Biochemist: This site on translation initiation factor IF-3 from Candidatus Berkelbacteria mixes exposed aliphatic and aromatic side chains with amides and lysines. How does a binder cover the greasy parts while satisfying the polar groups among them?

The target is: MQSYIINERIRFPKLQLIDEGGAQCGVVDTYKAISLAKEKGLDLVVVNRNVYPPIAKFLDWGKYQYQIQKSKKKSFRAEIKEIQLKIKIEEHDFQTKAKRAEKFLQKYGKIKVGVMLRGRENIYPQKGEELLKKFCESLGATFELYPKRQGSHFTSIIKK

Our starting 70-residue minibinder is: SIYAAILYRLTYLKDRIADRQMQLEIIIANAESEDDYFDAMDEYDRLERRSQRLQAEYNAVYPLYMAEQQ

Folding the sequences together gives this model.
Amino acid sequence: MQSYIINERIRFPKLQLIDEGGAQCGVVDTYKAISLAKEKGLDLVVVNRNVYPPIAKFLDWGKYQYQIQKSKKKSFRAEIKEIQLKIKIEEHDFQTKAKRAEKFLQKYGKIKVGVMLRGRENIYPQKGEELLKKFCESLGATFELYPKRQGSHFTSIIKK
Amino acid sequence: SIYAAILYRLTYLKDRIADRQMQLEIIIANAESEDDYFDAMDEYDRLERRSQRLQAEYNAVYPLYMAEQQ
């Protein structure tokens, strides 16, 4: 992903300025652009430095960073740890798997959780989805991949 | 000049790509499903390749524009 240069860290003397509404304001002195951003309560962000002059935009940098804040993209295509549950899982086994899942979430950011349906369980598949929801809630996690069925198997991915 | 017009169009197109990529960064960071995550990553990568092609055109035209300014 790109890194961005903002406000007083910008060392280019001139910029192609785009305002908060997306309107092109033309080429401006960087100091004037910084001053205009301050008047609007916004930040000046260089979004493309490979053209001359570089392109900069007014935007709320704090809001952008907040929306990015929980990014867990350390290992693209990394193997995801998987935890399997049984429909008739006993409470002690459930808590044991929950503790393991919590450690994996802290270490890897996300995990795969599955339920295999056996025999008559395939007739009433909602119990698989309900179990995955219960497990996710017990961890204080959210679904990155909502439970979906493929044959006799429910699969989900959860994150914190 | 014709070179100035070409550079202006290339700059416009690269800006539209950067704007969409910024939106996709937010979508990727907050994706709640595997499909949404990988769809956004795929679009991001396609846009990056297109941006690189536009940059190559920009780099080819920019010296001609600068020579015209002298």

Structural biologist: We can compare each binder mutant with the parent sequence, meaning the best design so far. All the structures and binding outcomes are computed, not measured.

Biochemist: What does M22Y+Y62Q do?

Structural biologist: In the binder's first helix, Met22 nestles against target Tyr4, Leu59 and Tyr64; in its second, Tyr62 rests on target Tyr52. Predicted binding is greatly reduced, and no reliable pose emerges. A rigid ring may not fit where methionine does, or the lost aromatic contact may matter; the pair leaves that open.

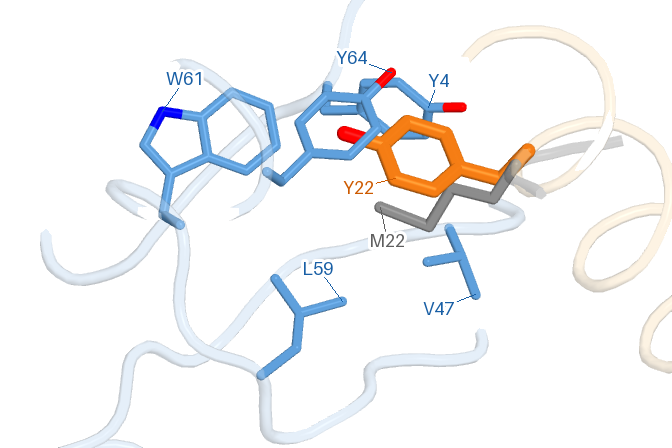
M22Y near target Tyr4, Leu59 and Tyr64, with the old side chain gray, the new one orange and target residues blue. Throughout, dashed lines are the polar contacts of just the one model drawn; only those that persist from model to model count as bonds in the text.

Biochemist: And Y37K, in the second helix?

Structural biologist: Tyr37 only grazes target Phe76. Predicted affinity increases, so Lys37 enters the parent sequence. The lysine lies near target Lys81, a like charge that hardly explains the gain. The benefit may come from a shifted pose, in which binder Glu34 meets target Glu82 and binder Asp35 forms a salt bridge with target Lys97.

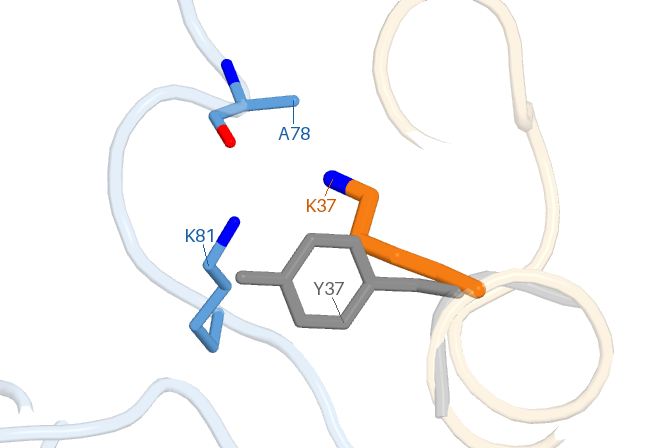
Y37K near target Ala78 and Lys81.

Biochemist: What about D15Y?

Structural biologist: Asp15, in the first helix, touches target Ile18 and pairs with target Lys57. Predicted binding is essentially unchanged, and Asp15 stays. Tyrosine contacts both partners and hydrogen-bonds to the lysine. The pose shifts, and binder Asp19 trades its own salt bridge to that lysine for hydrogen bonds to target Tyr64, so gains and losses plausibly cancel.

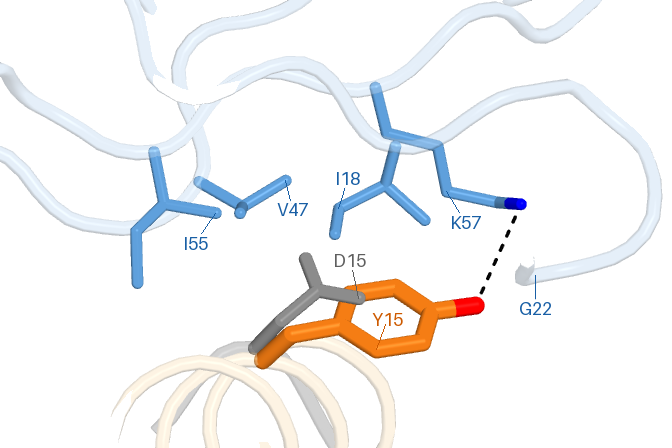
D15Y beside target Ile18 and Lys57.

Biochemist: How does Q55E fare?

Structural biologist: Gln55, in the second helix, lies against target Asn50 and hydrogen-bonds to its backbone. Predicted binding is improved, and the substitution is kept. Glutamate hydrogen-bonds to target Asn48 while touching target Asn50 and Val51, and binder Asn59 takes over the backbone bond. A carboxylate probably suits this amide-rich patch as a strong acceptor.

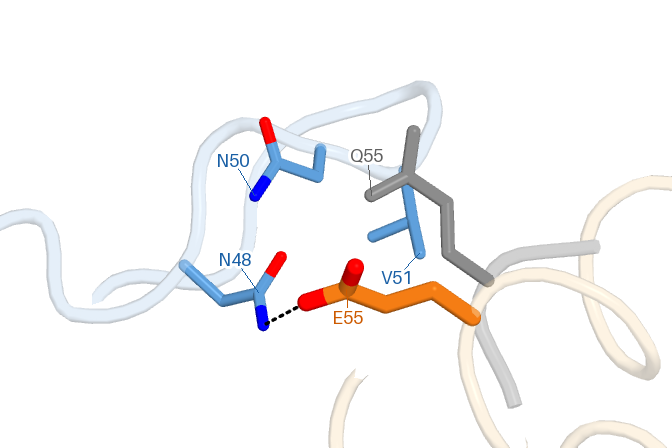
Q55E among target Asn48, Asn50 and Val51.

Biochemist: What happens with N30H?

Structural biologist: Asn30, late in the first helix, now leans on target Ser71. Predicted affinity decreases sharply. There is no trustworthy pose to interpret, so the contacts offer no explanation.

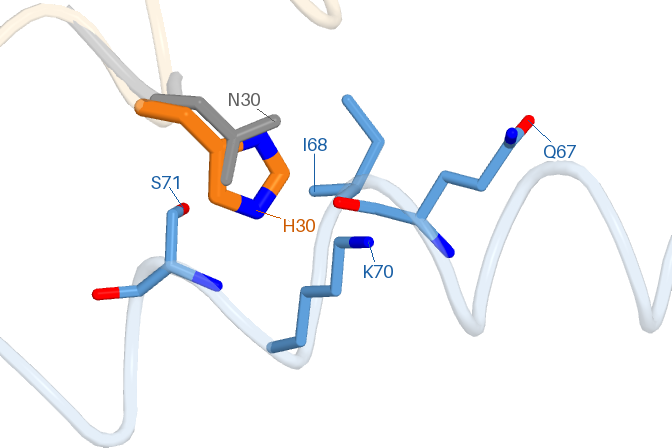
N30H near target Gln67 and Ser71.

Biochemist: And D39N?

Structural biologist: Asp39, in the second helix, has no consistent target partner. Predicted binding is about the same. Asparagine finds none either, which suggests this charge matters little.

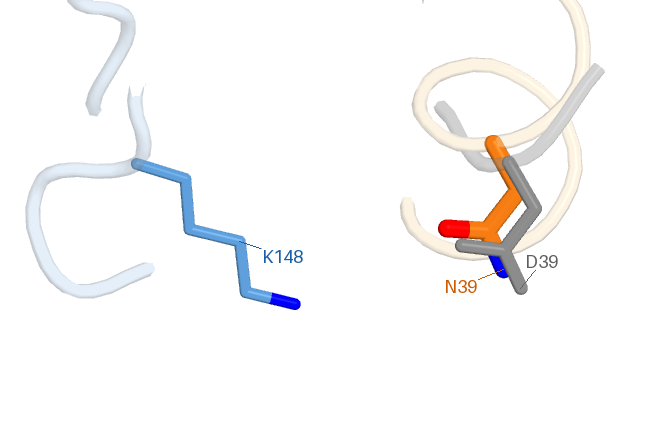
D39N with target Lys148.

Biochemist: What about A29K?

Structural biologist: Ala29, in the first helix, sits against target Ile68, and its backbone hydrogen-bonds to target Ser71. The substitution is expected to hurt badly. The mutant cannot be placed with confidence; perhaps a long, charged side chain has no room against the target helix.

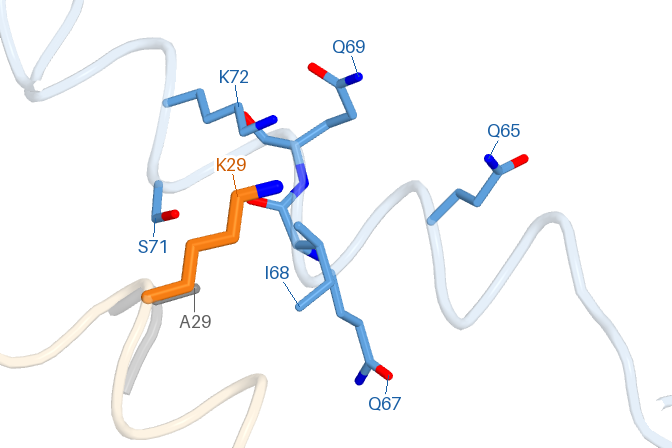
A29K beside target Ile68 and Ser71.

Biochemist: What does K14L+N30H give?

Structural biologist: Lys14, in the first helix, lies across target Asn48, Val51 and Ile55, while Asn30 touches target Ser71. Predicted binding is greatly improved, and both join the parent sequence. Leu14 rests on target Ile55, and His30 hydrogen-bonds to target Ser71 and the backbone of target Gln67. Binder Phe38 also reaches target Leu145.

Histidine alone fares very poorly in the same parent sequence, so adding leucine turns the result around. A better hydrophobic match may seat the helix so that histidine can make its bonds. Without a K14L single mutant, we cannot say what histidine contributes.

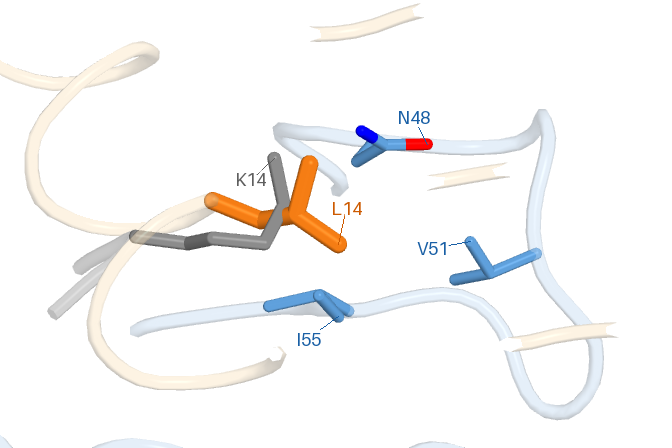
K14L with target Asn48, Val51 and Ile55.

Biochemist: How about Q21K+E25S, in the first helix?

Structural biologist: Gln21 brushes target Gln2. Glu25 contacts target Met1 and Tyr4 and hydrogen-bonds to target Tyr4 and Tyr64. Predicted affinity holds roughly level, so neither is adopted. Lys21 remains peripheral, and Ser25 keeps only the methionine contact. In the shifted pose, binder Met22 gains target Val47 and Trp61, possibly compensating.

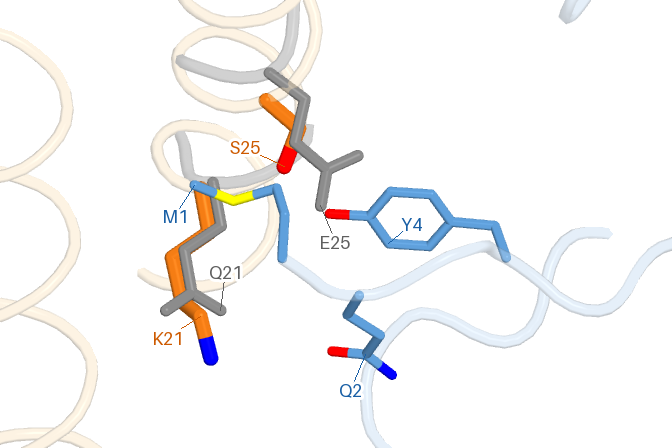
Q21K+E25S near target Met1, Gln2 and Tyr4.

Biochemist: And A18Y+F38L?

Structural biologist: Ala18, in the first helix, faces target Val47; Phe38, in the second, touches target Leu145. Predicted affinity decreases steeply. Tyr18 adds a hydrogen bond to target Asn48, but the pose moves and Leu38 lands on target Arg100 and Phe104. The bulky tyrosine may displace the helix, though either substitution could be responsible.

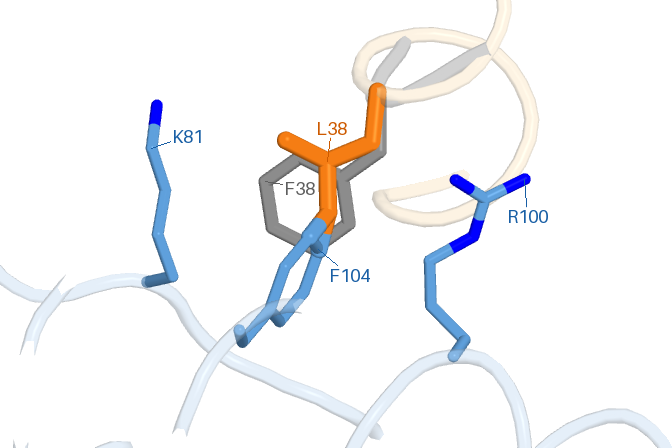
F38L near target Lys81, Arg100 and Phe104.

Biochemist: What comes of Y12R+Y44R?

Structural biologist: Tyr12, in the first helix, skims target Gln24. Tyr44, in the second, contacts target Met1 and hydrogen-bonds to the backbone of target Gln2. Predicted binding is largely unchanged. Arg12 stays marginal, Arg44 has no lasting partner, and binder Glu25 loses its hydrogen bonds as the pose shifts. Extra packing around binder Met22 may again make up the difference.

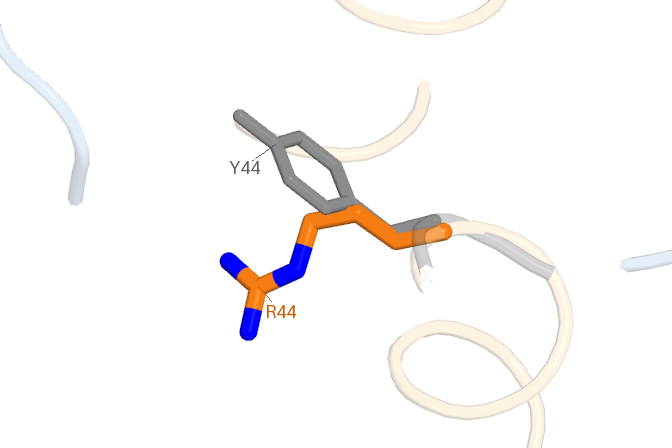
Y44R, with no target residue close enough to draw.

Biochemist: And D35N?

Structural biologist: By now Asp35, in the second helix, only brushes target Glu144 and Leu145. The substitution is expected to make little difference. Asparagine sits just as loosely, so the charge seems dispensable in this pose.

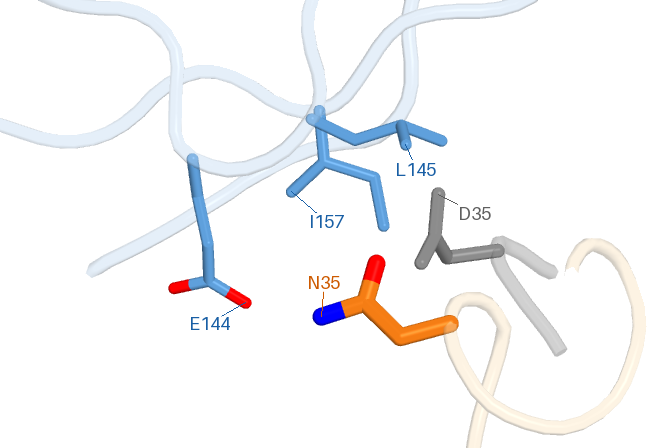
D35N near target Glu144 and Leu145.

Biochemist: What does R16H+E34K do?

Structural biologist: Arg16, in the first helix, is near the like charge of target Lys57, and Glu34, in the second, touches target Ile157. Predicted affinity scarcely moves. Neither new residue holds a contact, and binder Phe38 leaves target Leu145. Any relief from repulsion may be small or offset by lost packing.

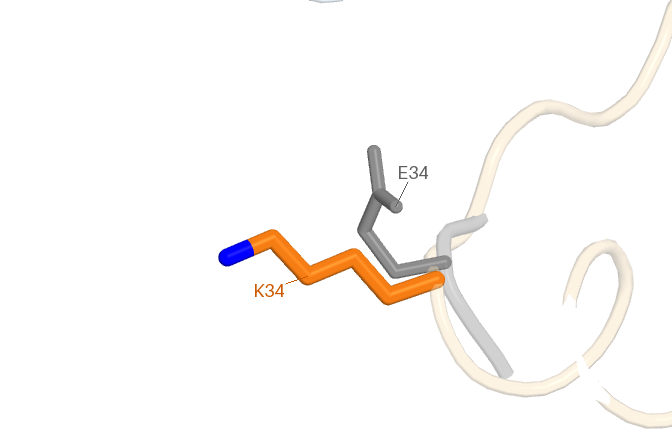
E34K, with no target residue within drawing range.

Biochemist: What about Y44F?

Structural biologist: Tyr44 still has its contact with target Met1 and its bond to the backbone of target Gln2. Predicted binding is effectively unchanged. Phenylalanine rests against that glutamine while binder Glu25 picks up the backbone bond, which may make the hydroxyl unnecessary.

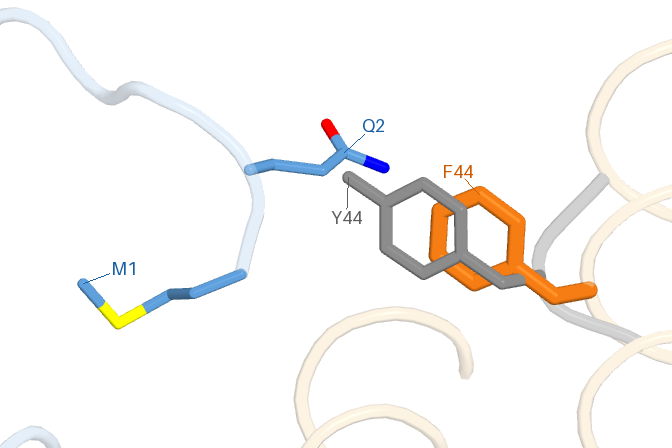
Y44F beside target Met1 and Gln2.

Biochemist: And E34M?

Structural biologist: Glu34 lies against target Ile157. This is expected neither to help nor to hurt appreciably. Methionine, though hydrophobic, settles on no target residue, suggesting that the original contact is worth little.

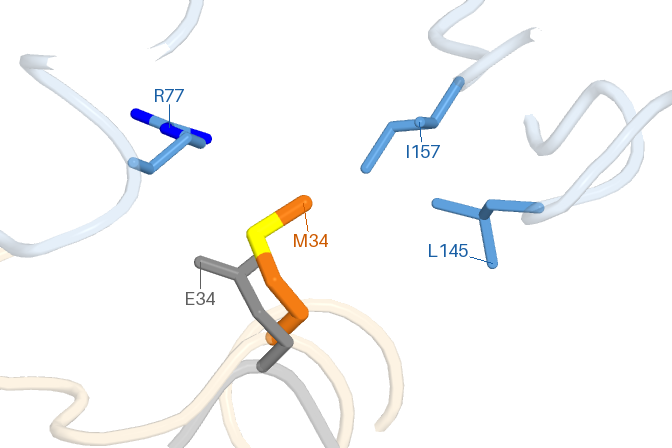
E34M with target Arg77, Leu145 and Ile157.

Biochemist: How does L14H+D15H fare?

Structural biologist: Leu14 covers target Ile55, while Asp15 touches target Ile18 and forms a salt bridge with target Lys57. Predicted binding is reduced. In a shifted pose, His14 contacts target Val51 and Ile55 and hydrogen-bonds to target Asn48; His15 meets target Ile18 and Gly22 without the salt bridge. Tyrosine is tolerated at 15 but still engages the lysine, so the cost may lie in abandoning that partner, in added polarity at 14, or both.

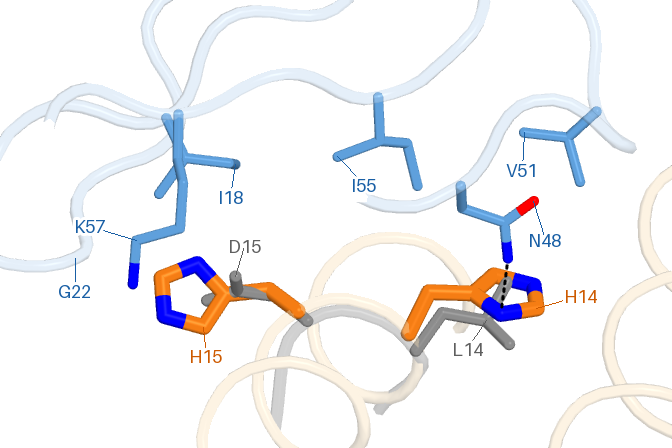
L14H+D15H among target Ile18, Asn48, Ile55 and Lys57.

Biochemist: What happens with Y8Q?

Structural biologist: Tyr8, early in the first helix, leans on target Gln24 and hydrogen-bonds to it through the binder backbone. Predicted affinity stays about level. Glutamine loses the packing but keeps the bond, so the ring appears optional.

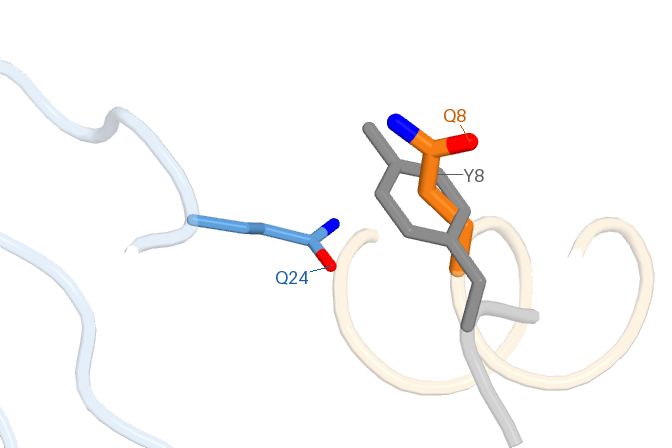
Y8Q beside target Gln24.

Biochemist: And S33T?

Structural biologist: Ser33, in the loop between the helices, has no stable target contact. Predicted binding is nearly unchanged. Threonine has none either. The pose shifts and binder Glu34 and Phe38 lose their partners, hinting that those contacts are secondary.

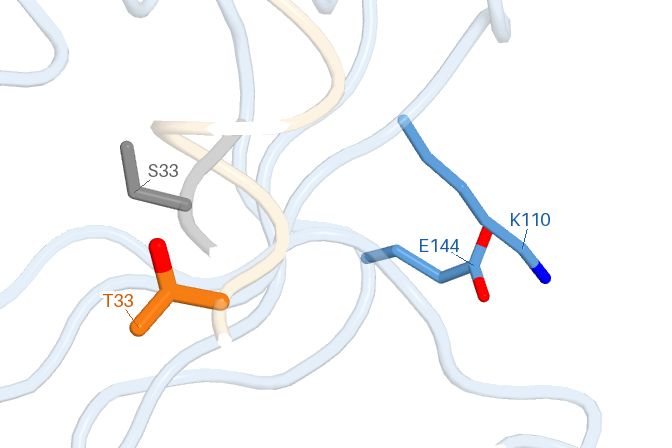
S33T with target Lys110 and Glu144.

Biochemist: What about E34D?

Structural biologist: This shortens the side chain that touches target Ile157. Little change in binding is expected. Aspartate loses that contact, which again seems expendable, while binder His30 gains one with target Lys70.

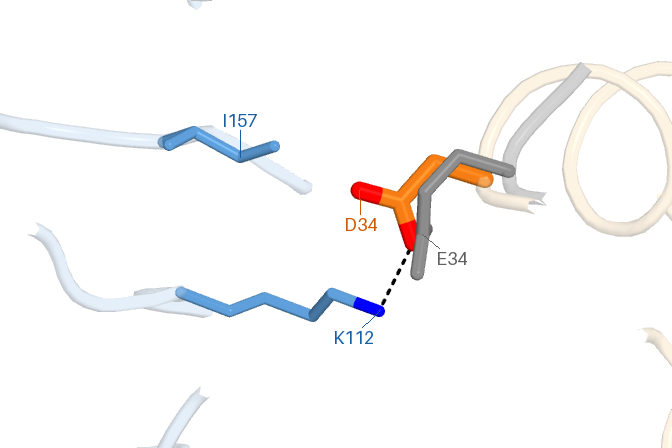
E34D near target Lys112 and Ile157.

Biochemist: Which design comes out best, then?

Structural biologist: The one carrying K14L+N30H+Y37K+Q55E, whose predicted binding is greatly improved over the start, with a confidently modelled interface.

Its sequence is: SIYAAILYRLTYLLDRIADRQMQLEIIIAHAESEDDKFDAMDEYDRLERRSQRLEAEYNAVYPLYMAEQQ

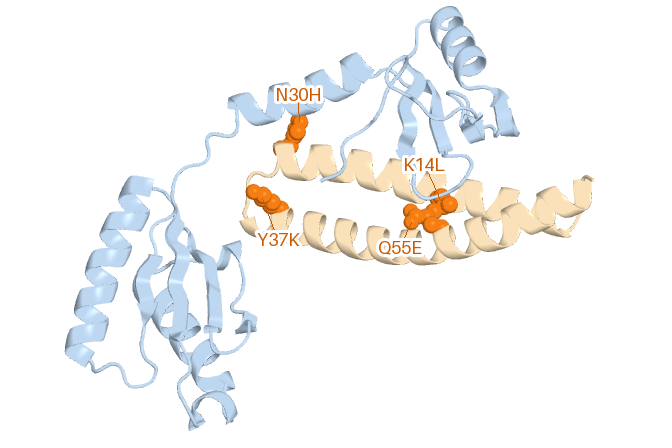
The final complex, with the target pale blue, the binder pale orange and side chains that differ from the start as orange spheres.

Biochemist: So what does this target want from a binder?

Structural biologist: The predictions favor a first helix that lays nonpolar side chains along the site: Leu14 on target Ile55, Ala18 on target Val47, Met22 among target Tyr4, Leu59 and Tyr64, and Ile26 against target Tyr64 and Ile68. Around these, they favor a partner for target Lys57 at position 15 and an acceptor for target Asn48, supplied by Glu55. His30 bonds to the target helix but is favored only alongside Leu14, and Lys37 is favored for reasons its own contacts leave unclear.

Binder positions 8, 33, 34, 35, 39 and 44 tolerate the substitutions examined. The predictions argue against lysine in place of small Ala29, and against three pairs whose members are not separated: M22Y+Y62Q, A18Y+F38L and L14H+D15H. Each puts a bulkier or more polar group where the first helix makes nonpolar contact, so that face is probably best kept compact and hydrophobic, with polar partners alongside it.